A nanobody against an EF-hand protein from Thermomonosporaceae

The starting design is a nanobody (VHH) of 120 residues that sits across a largely helical face of its target, an EF-hand domain-containing protein from Thermomonosporaceae. All structures here are models, and every verdict on binding is a prediction drawn from a computed interface, with nothing measured.

Target sequence, possibly one domain of the protein: MANVEDYRATFEMVDVDGDGYISAAELKNLMSALGQEITDSRAVEVIVEGDRSRDGKLSLEEFAQFVASYGI

Starting nanobody: QVQLQESGGGLVQPGGSLRLSCAASGSSIRNMIMGWYRQDPGKGRELVALILSDAVKMYAGSVKGRFTISRDNAKNTVYLEMSSLKPEDTAVYYCNAIKFLRPPSHDEFWGQGTQVTVSS

Predicted structure:
């Protein structure tokens, strides 16, 4: 299980708007920067799978779980 | 805006160790994803290691357990500690920095590279 606080610095780098969530666009930008281009639909799939609140975004905890499990 | 300068490469025997350094100037690396890539002649650059934060590090499978990435924000420097080196680790090693902007934009910065040669 990922320690959520370990991912806060990374989350804040990606969350350029500073709204406390990671949008599909920010997730796609992260993946693009790491050389792993994903489609808009793939980015939405990741958000939907992790987004228990159904607001179309990832919280810090959900982001941490994605990064820990995906192995970027 | 940030300039990256690698150092620490050289010739080493199989099983040996090297420490690469990447000194950054012009801007702080605190809010950047830092990485090391390597390139064989005639091939594309291969990811070796990423440090997203001090607690979040990722490695290519071929170097796991042998290489360690770290950063020292006070010295504005990133390191790659390489041990148990093999001939297949021979490459030019590049330091990389990524700063996110408003999506879909990000800045990428690269050093000029340092040669690592592992040969008996």
């Amino acid at each position: 299980m990922a320690n959520v606080e370990d991912y806060r610095a990374t989350f804040e780098m990606v969350d350029v708007d500073g709204d406390g969530y990671i949008s599909a666009a920010e997730l796609k930008n992260l993946m693009s920067a790491l050389g792993q281009e994903i489609t808009d639909s793939r980015a939405v799939e990741v958000i939907v799978e992790g987004d228990r609140s159904r607001d179309g975004k990832l919280s810090l905890e959900e982001f941490a779980q994605f990064v820990a499990s995906y192995g970027i | 805006q940030v300039q990256l300068q690698e150092s620490g490469g050289g010739l080493v025997q199989p099983g040996g160790s090297l420490r690469l350094s990447c000194a950054a100037s012009g801007s702080s690396i605190r809010n950047m994803i830092m990485g090391w890539y390597r390139q064989d002649p005639g091939k594309g650059r291969e990811l070796v290691a990423l440090i997203l934060s001090d607690a979040v590090k990722m490695y290519a499978g071929s170097v796991k357990g042998r290489f360690t990435i770290s950063r020292d924000n006070a010295k504005n420097t990133v390191y790659l500690e390489m041990s148990s080196l093999k001939p297949e680790d021979t490459a030019v090693y590049y330091c990389n920095a990524i700063k996110f902007l408003r999506p879909p934009s990000h800045d990428e910065f690269w050093g000029q590279g340092t040669q690592v040669t592992v040969s008996s």

Residues are numbered sequentially along each chain, without an antibody numbering scheme. The binder's CDR2 lies along the target's first helix, with A55 against D6, V56 against Y7 and L52 against T10, while S53 hydrogen-bonds to the backbone of D6. Binder M58 reaches the target's last residue, I72, and I33 of CDR1 rests on target M13.

In CDR3, F100 settles among target M13, V14, N29, L30 and A33, and I98 also meets A33. The rest of the loop follows the target helix running from A25 to L34. Binder P103 lies against A25 and E26, the backbone of S105 hydrogen-bonds to N29, and H106 bonds to N29 while leaning on S32 and A33. Each mutant is made from, and compared with, the best design so far, called the working design.

Mutant 1. The binder takes M58->Q in CDR2 and S105->D in CDR3, and the predicted effect is neutral. Methionine lies against target I72, whereas the more polar glutamine only grazes L34 and Q36. D105 keeps the hydrogen bond to target N29, which is made through the backbone and so needs no particular side chain. Elsewhere, binder V56 picks up target V67 and I72, while H106 lets go of N29, S32 and A33. Gains and losses may cancel, and neither swap is kept.

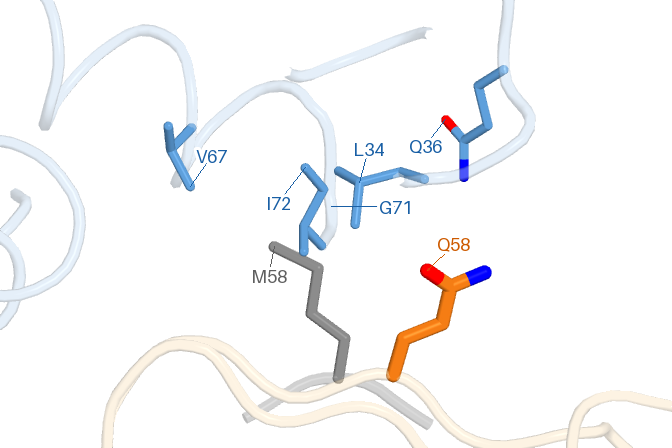
The M58->Q swap beside target L34, Q36, V67, G71 and I72, with the old side chain in gray, the new one in orange and target residues in blue. In every panel, a dashed line is a polar contact in that particular model; the text follows the consensus of the predictions, so the two can differ.

Mutant 2. For V56->L in CDR2, the predicted effect is again neutral. Leucine rests against the ring of target Y7 just as valine does, and the one contact lost is between binder H106 and target S32. The site appears to accept a somewhat longer aliphatic side chain without rewarding it. Valine stays.

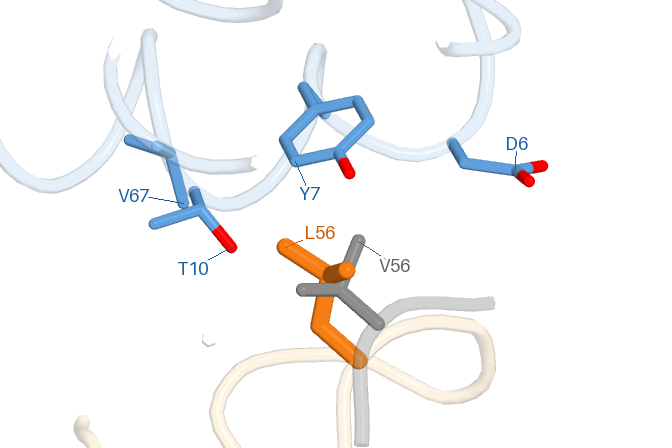
The V56->L swap with target D6, Y7, T10 and V67.

Mutant 3. I98->P, near the beginning of CDR3, has a strongly negative predicted effect. Isoleucine supplies a nonpolar contact with target A33, and with proline the model finds no reliable placement for the binder. Proline removes the branched side chain and the backbone NH and restricts the chain's geometry, so it may disturb the loop that presents F100 as well as the local contact. The swap is dropped.

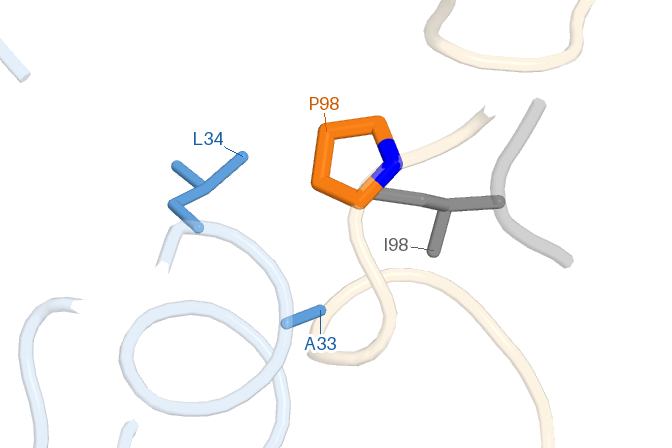
The I98->P swap, overlaid on the earlier design's pose, near target A33 and L34.

Mutant 4. Two neighboring CDR3 swaps, P104->A and S105->H, together give a positive predicted effect. Proline 104 only brushes target N29, but alanine lies against A25 and E26, taking over that patch from binder P103. H105 preserves the backbone hydrogen bond to N29, and binder R102 comes into contact with target V16. Removing a proline plausibly lets the loop settle differently along the helix, although the benefit cannot be assigned to either swap alone. Both enter the working design.

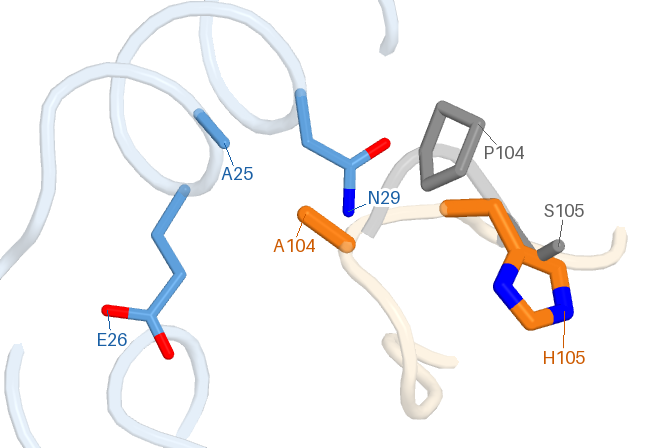
The P104->A and S105->H swaps with target A25, E26 and N29.

Mutant 5. With H106->R in CDR3, the predicted effect is positive. Histidine hydrogen-bonds to target N29 and lies against S32 and A33. Arginine retains all of this and adds hydrogen bonds to the backbone of N29 and to S32. Its long stem can lie on the helix while its flat guanidinium group donates to several acceptors, which probably suits this patch of polar and small residues. R106 is carried forward.

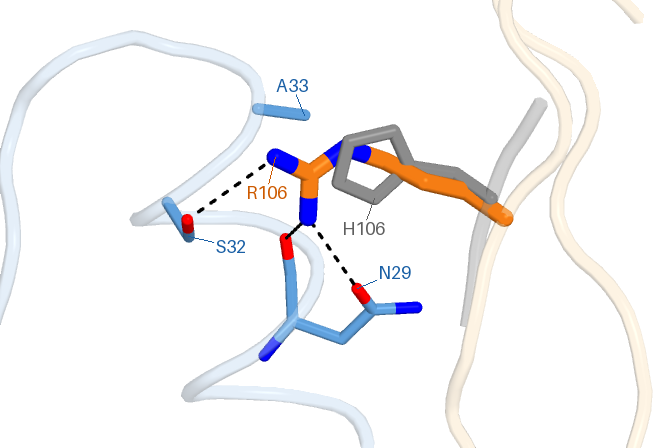
The H106->R swap with target N29, S32 and A33.

Mutant 6. Pairing L52->V with S53->G in CDR2 makes the predicted effect strongly negative. In the working design, L52 spans target T10 and L34; the shorter valine keeps T10 and meets M13 but no longer reaches L34. S53 by now only skims D6, A9 and T10, and glycine likewise skims A9 and M13. Binder R102 gains salt bridges with target D15 and D19, yet these do not rescue the mutant. Lost nonpolar reach or a looser CDR2 backbone could be responsible, and both swaps are discarded.

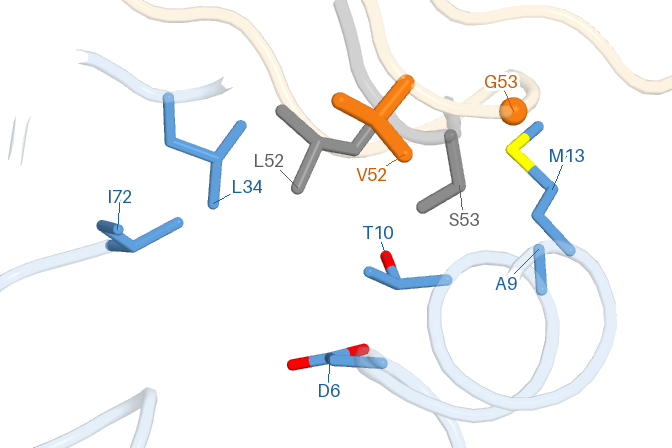
The L52->V and S53->G swaps with target D6, A9, T10, M13, L34 and I72.

Mutant 7. The predicted effect of V56->S in CDR2 is strongly negative. Valine in the working design touches both target Y7 and I72, while the serine mutant cannot be docked with any confidence. A small hydroxyl-bearing side chain is a poor partner for an aromatic ring and an aliphatic residue. Since leucine is tolerated here, the likely requirement is enough nonpolar surface to cover them. Valine remains.

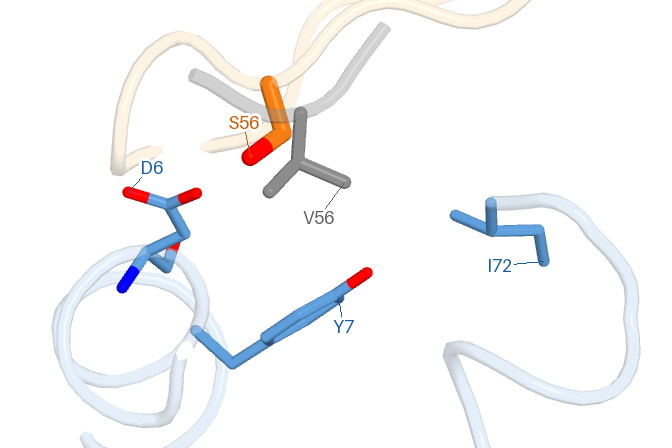
The V56->S swap, overlaid on the earlier design's pose, near target D6, Y7 and I72.

Mutant 8. M58->Y in CDR2 comes out with a negative predicted effect. Methionine lies against target L34 and I72, but tyrosine forms no lasting contact with the target. Binder L52 picks up I72, and binder I33 loses M13. Glutamine also gave up I72 in mutant 1 with no net cost, though alongside another swap, so the trouble may lie in fitting a rigid ring where a flexible chain sits. Methionine is retained.

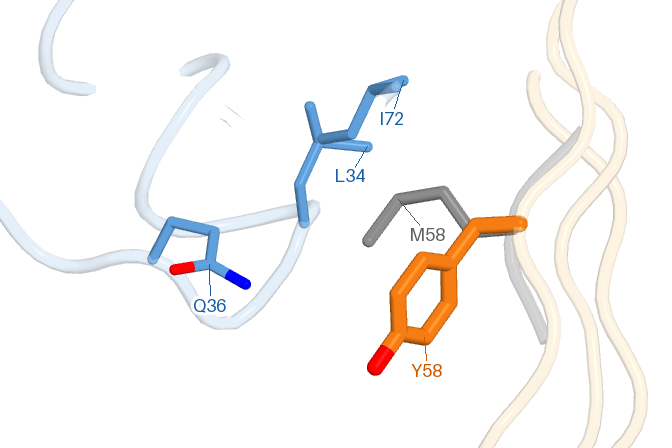
The M58->Y swap with target L34, Q36 and I72.

Mutant 9. A55->G removes a single methyl group from CDR2, and the predicted effect is strongly negative. Alanine rests against target D6, and with glycine the modeled complex has no dependable arrangement. So small a contact hardly explains so large a change. Glycine may also loosen the turn that positions the binder's L52 and V56. The working design keeps its alanine.

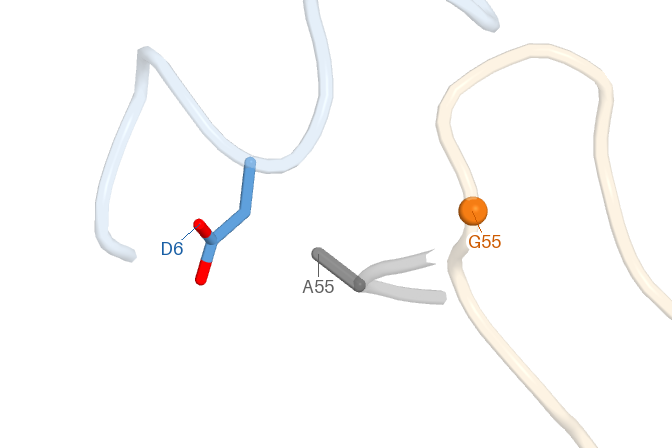
The A55->G swap, overlaid on the earlier design's pose, near target D6.

Mutant 10. When CDR3 takes R106->Y, the predicted effect is negative. Tyrosine still lies against target S32 and A33, but the hydrogen bonds from arginine to N29, its backbone and S32 all disappear. Covering this part of the helix seems to be only part of the job, with polar pairing supplying the rest. Arginine stays.

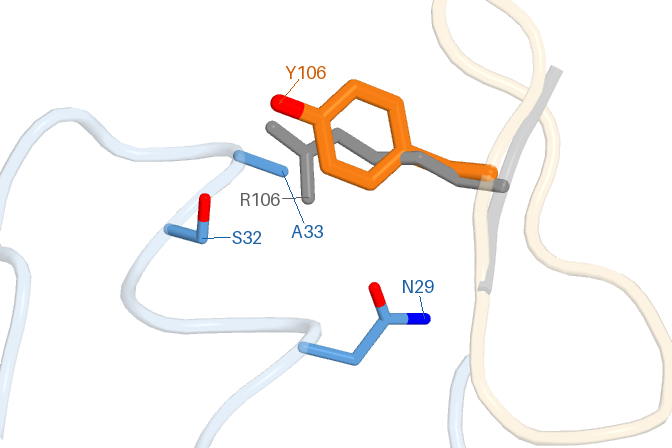
The R106->Y swap with target N29, S32 and A33.

Mutant 11. L52->M in CDR2 combined with I98->N in CDR3 yields a strongly negative predicted effect. Beforehand, L52 contacts target T10 and L34 and I98 contacts A33; afterward, no trustworthy pose emerges. Methionine stays nonpolar but changes the shape, while asparagine offers a polar amide to the methyl group of A33. Either could be at fault, although both replacements of I98 are consistent with a need for a branched nonpolar residue there. Neither swap is adopted.

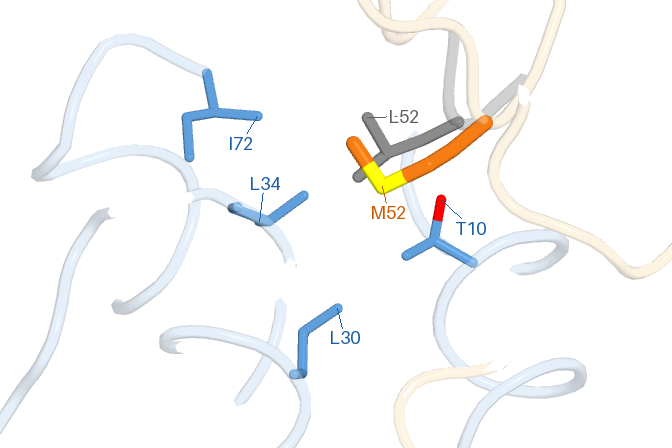
The L52->M half of the pair, overlaid on the earlier design's pose, near target T10, L30, L34 and I72.

Mutant 12. L50->F and V56->F bring two aromatic rings into CDR2, with a strongly negative predicted effect. F50 meets target L34 as leucine does, and F56 adds T10 and V67 to valine's partners, Y7 and I72. However, binder I33 loses target M13 and binder M58 loses L34. The rings may crowd the interface and displace their neighbors, and the pair does not reveal which matters more. Touching more of the target does not by itself make a better fit, and both swaps are set aside.

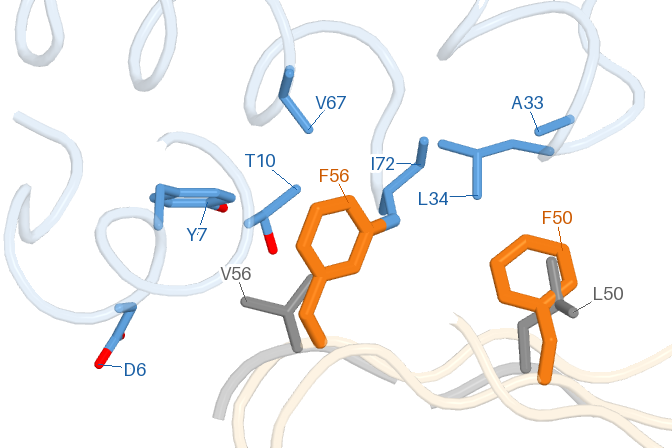
The V56->F and L50->F swaps with target D6, Y7, T10, A33, L34, V67 and I72.

Mutant 13. R106->K preserves the charge at this CDR3 position, and its predicted effect is strongly negative. Arginine's bonds to target N29 and S32, and its contact with A33, give way to a complex the model cannot place with confidence. These partners are uncharged, so the shape and spread of arginine's donors probably matter more than its charge. That does not fully explain why lysine fares worse than tyrosine, though it lacks the flat group that arginine, histidine and tyrosine can all lay on the helix. R106 is kept.

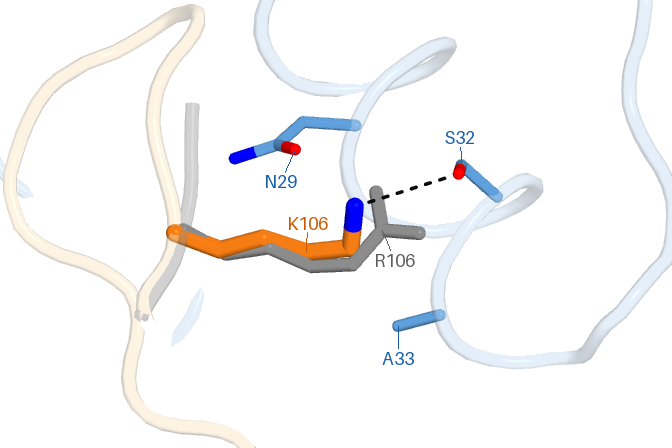
The R106->K swap with target N29, S32 and A33.

Mutant 14. For R102->H in CDR3, the predicted effect is strongly negative. Arginine lies against target V16 and forms a salt bridge with D17 in the acidic loop. Histidine, shorter and mostly uncharged, does neither and instead bonds to N29 through its backbone. The loop's contacts are reshuffled: binder P103 takes up V16, E26 and a backbone bond to N29, while A104 leaves A25 and E26. Binder M58 also loses L34. The salt bridge may help hold CDR3 in register, and arginine is retained.

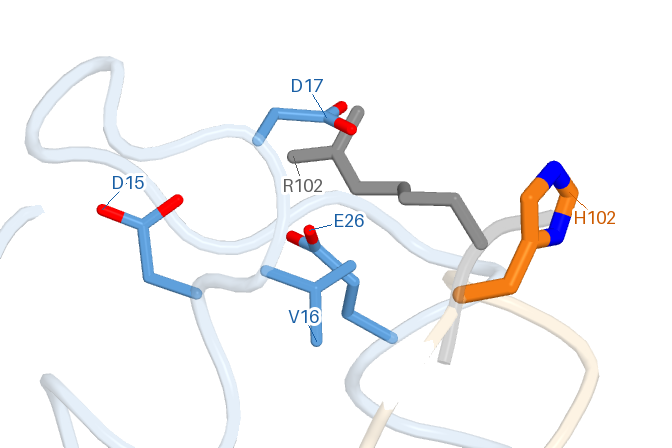
The R102->H swap with target D15, V16, D17 and E26.

Mutant 15. P103->G in CDR3 has a positive predicted effect. Neither the proline of the working design nor the glycine holds a consistent contact with the target, and the only listed difference is that binder R102 loses V16. The contacts therefore do not account for the gain. Glycine might relieve backbone strain between R102 and A104, both of which engage the target. G103 joins the working design.

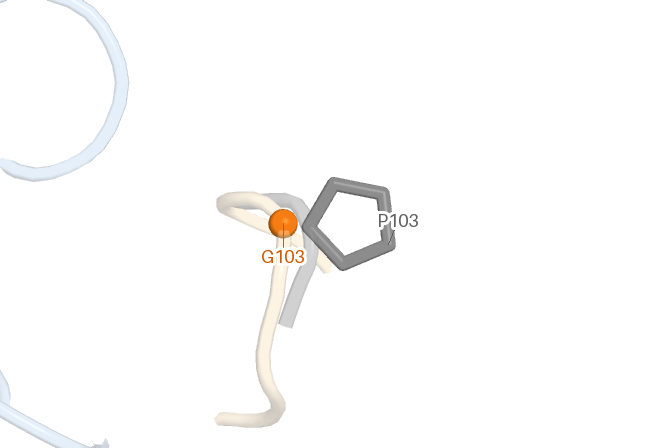
The P103->G swap, with no target residue near enough to be drawn.

Mutant 16. N31->K in CDR1 leaves the design about level, a neutral predicted effect. Asparagine and lysine both make only glancing contact with target M13. The position seems peripheral, and the added positive charge finds no acidic partner. Asparagine stays.

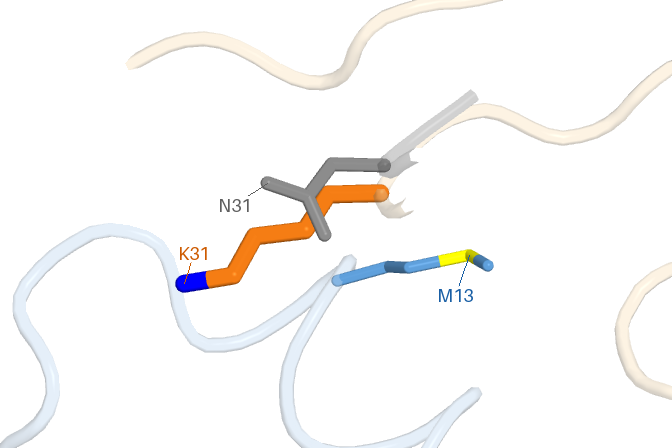
The N31->K swap with target M13.

Mutant 17. With A104->G in CDR3, the predicted effect is negative. Glycine keeps the backbone hydrogen bond to target N29 but loses alanine's contact with A25 and E26. The methyl group appears to fill useful space against the helix, and a second glycine beside G103 may also leave the loop too mobile. Alanine is kept.

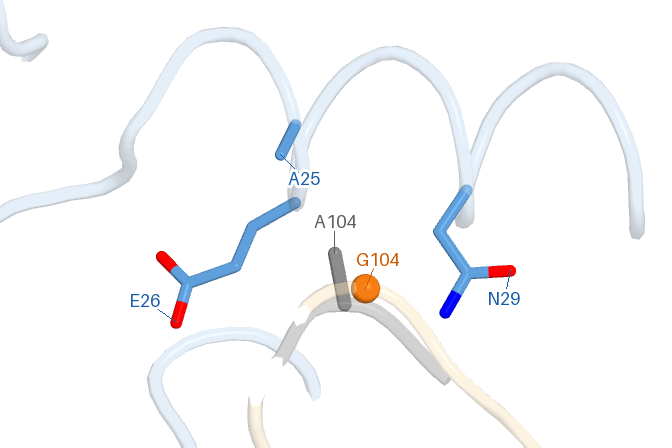
The A104->G swap with target A25, E26 and N29.

The best design overall is mutant 15, which differs from the start by P103->G, P104->A, S105->H and H106->R, all in CDR3. Its predicted binding is far better than that of the starting design, and its modeled interface carries moderate confidence.

Final nanobody: QVQLQESGGGLVQPGGSLRLSCAASGSSIRNMIMGWYRQDPGKGRELVALILSDAVKMYAGSVKGRFTISRDNAKNTVYLEMSSLKPEDTAVYYCNAIKFLRGAHRDEFWGQGTQVTVSS

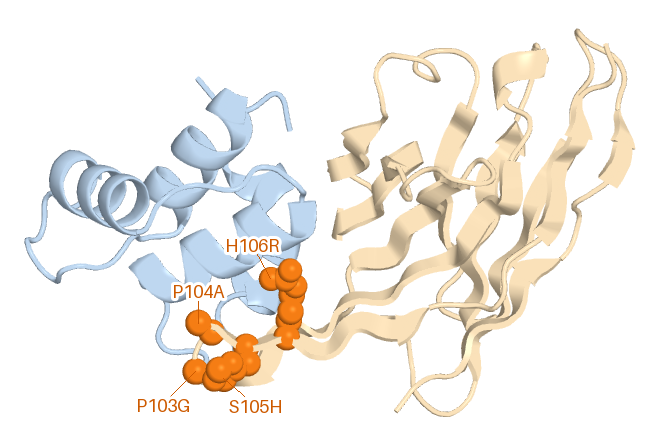
The whole final complex, with the target in pale blue, the binder in pale orange and the side chains that differ from the start as orange spheres.

Against this target, the predictions favor a nonpolar center bordered by well-placed polar contacts. Binder F100, never varied, lies among target M13, V14, N29, L30 and A33, flanked by I33 on M13 and I98 on A33. In CDR2, the models favor moderately sized nonpolar side chains: leucines at 50 and 52 against target L34, the latter also on T10, alanine at 55 against D6, valine or leucine at 56 against Y7, and methionine at 58 against L34 and I72.

In CDR3, they favor arginine at 102 for target D17, glycine at 103, alanine at 104 against A25 and E26, and arginine at 106 for N29 and S32. The backbone at 104 and 105 also bonds to N29, a bond that position 105 makes with serine, aspartate or histidine.

The predictions disfavor glycine at 55 or 104, serine at 56, tyrosine at 58, proline at 98, histidine at 102, and lysine or tyrosine at 106. With less certainty about the individual swaps, they also disfavor the pairs that shorten 52 and 53, put rings at 50 and 56, or combine methionine at 52 with asparagine at 98.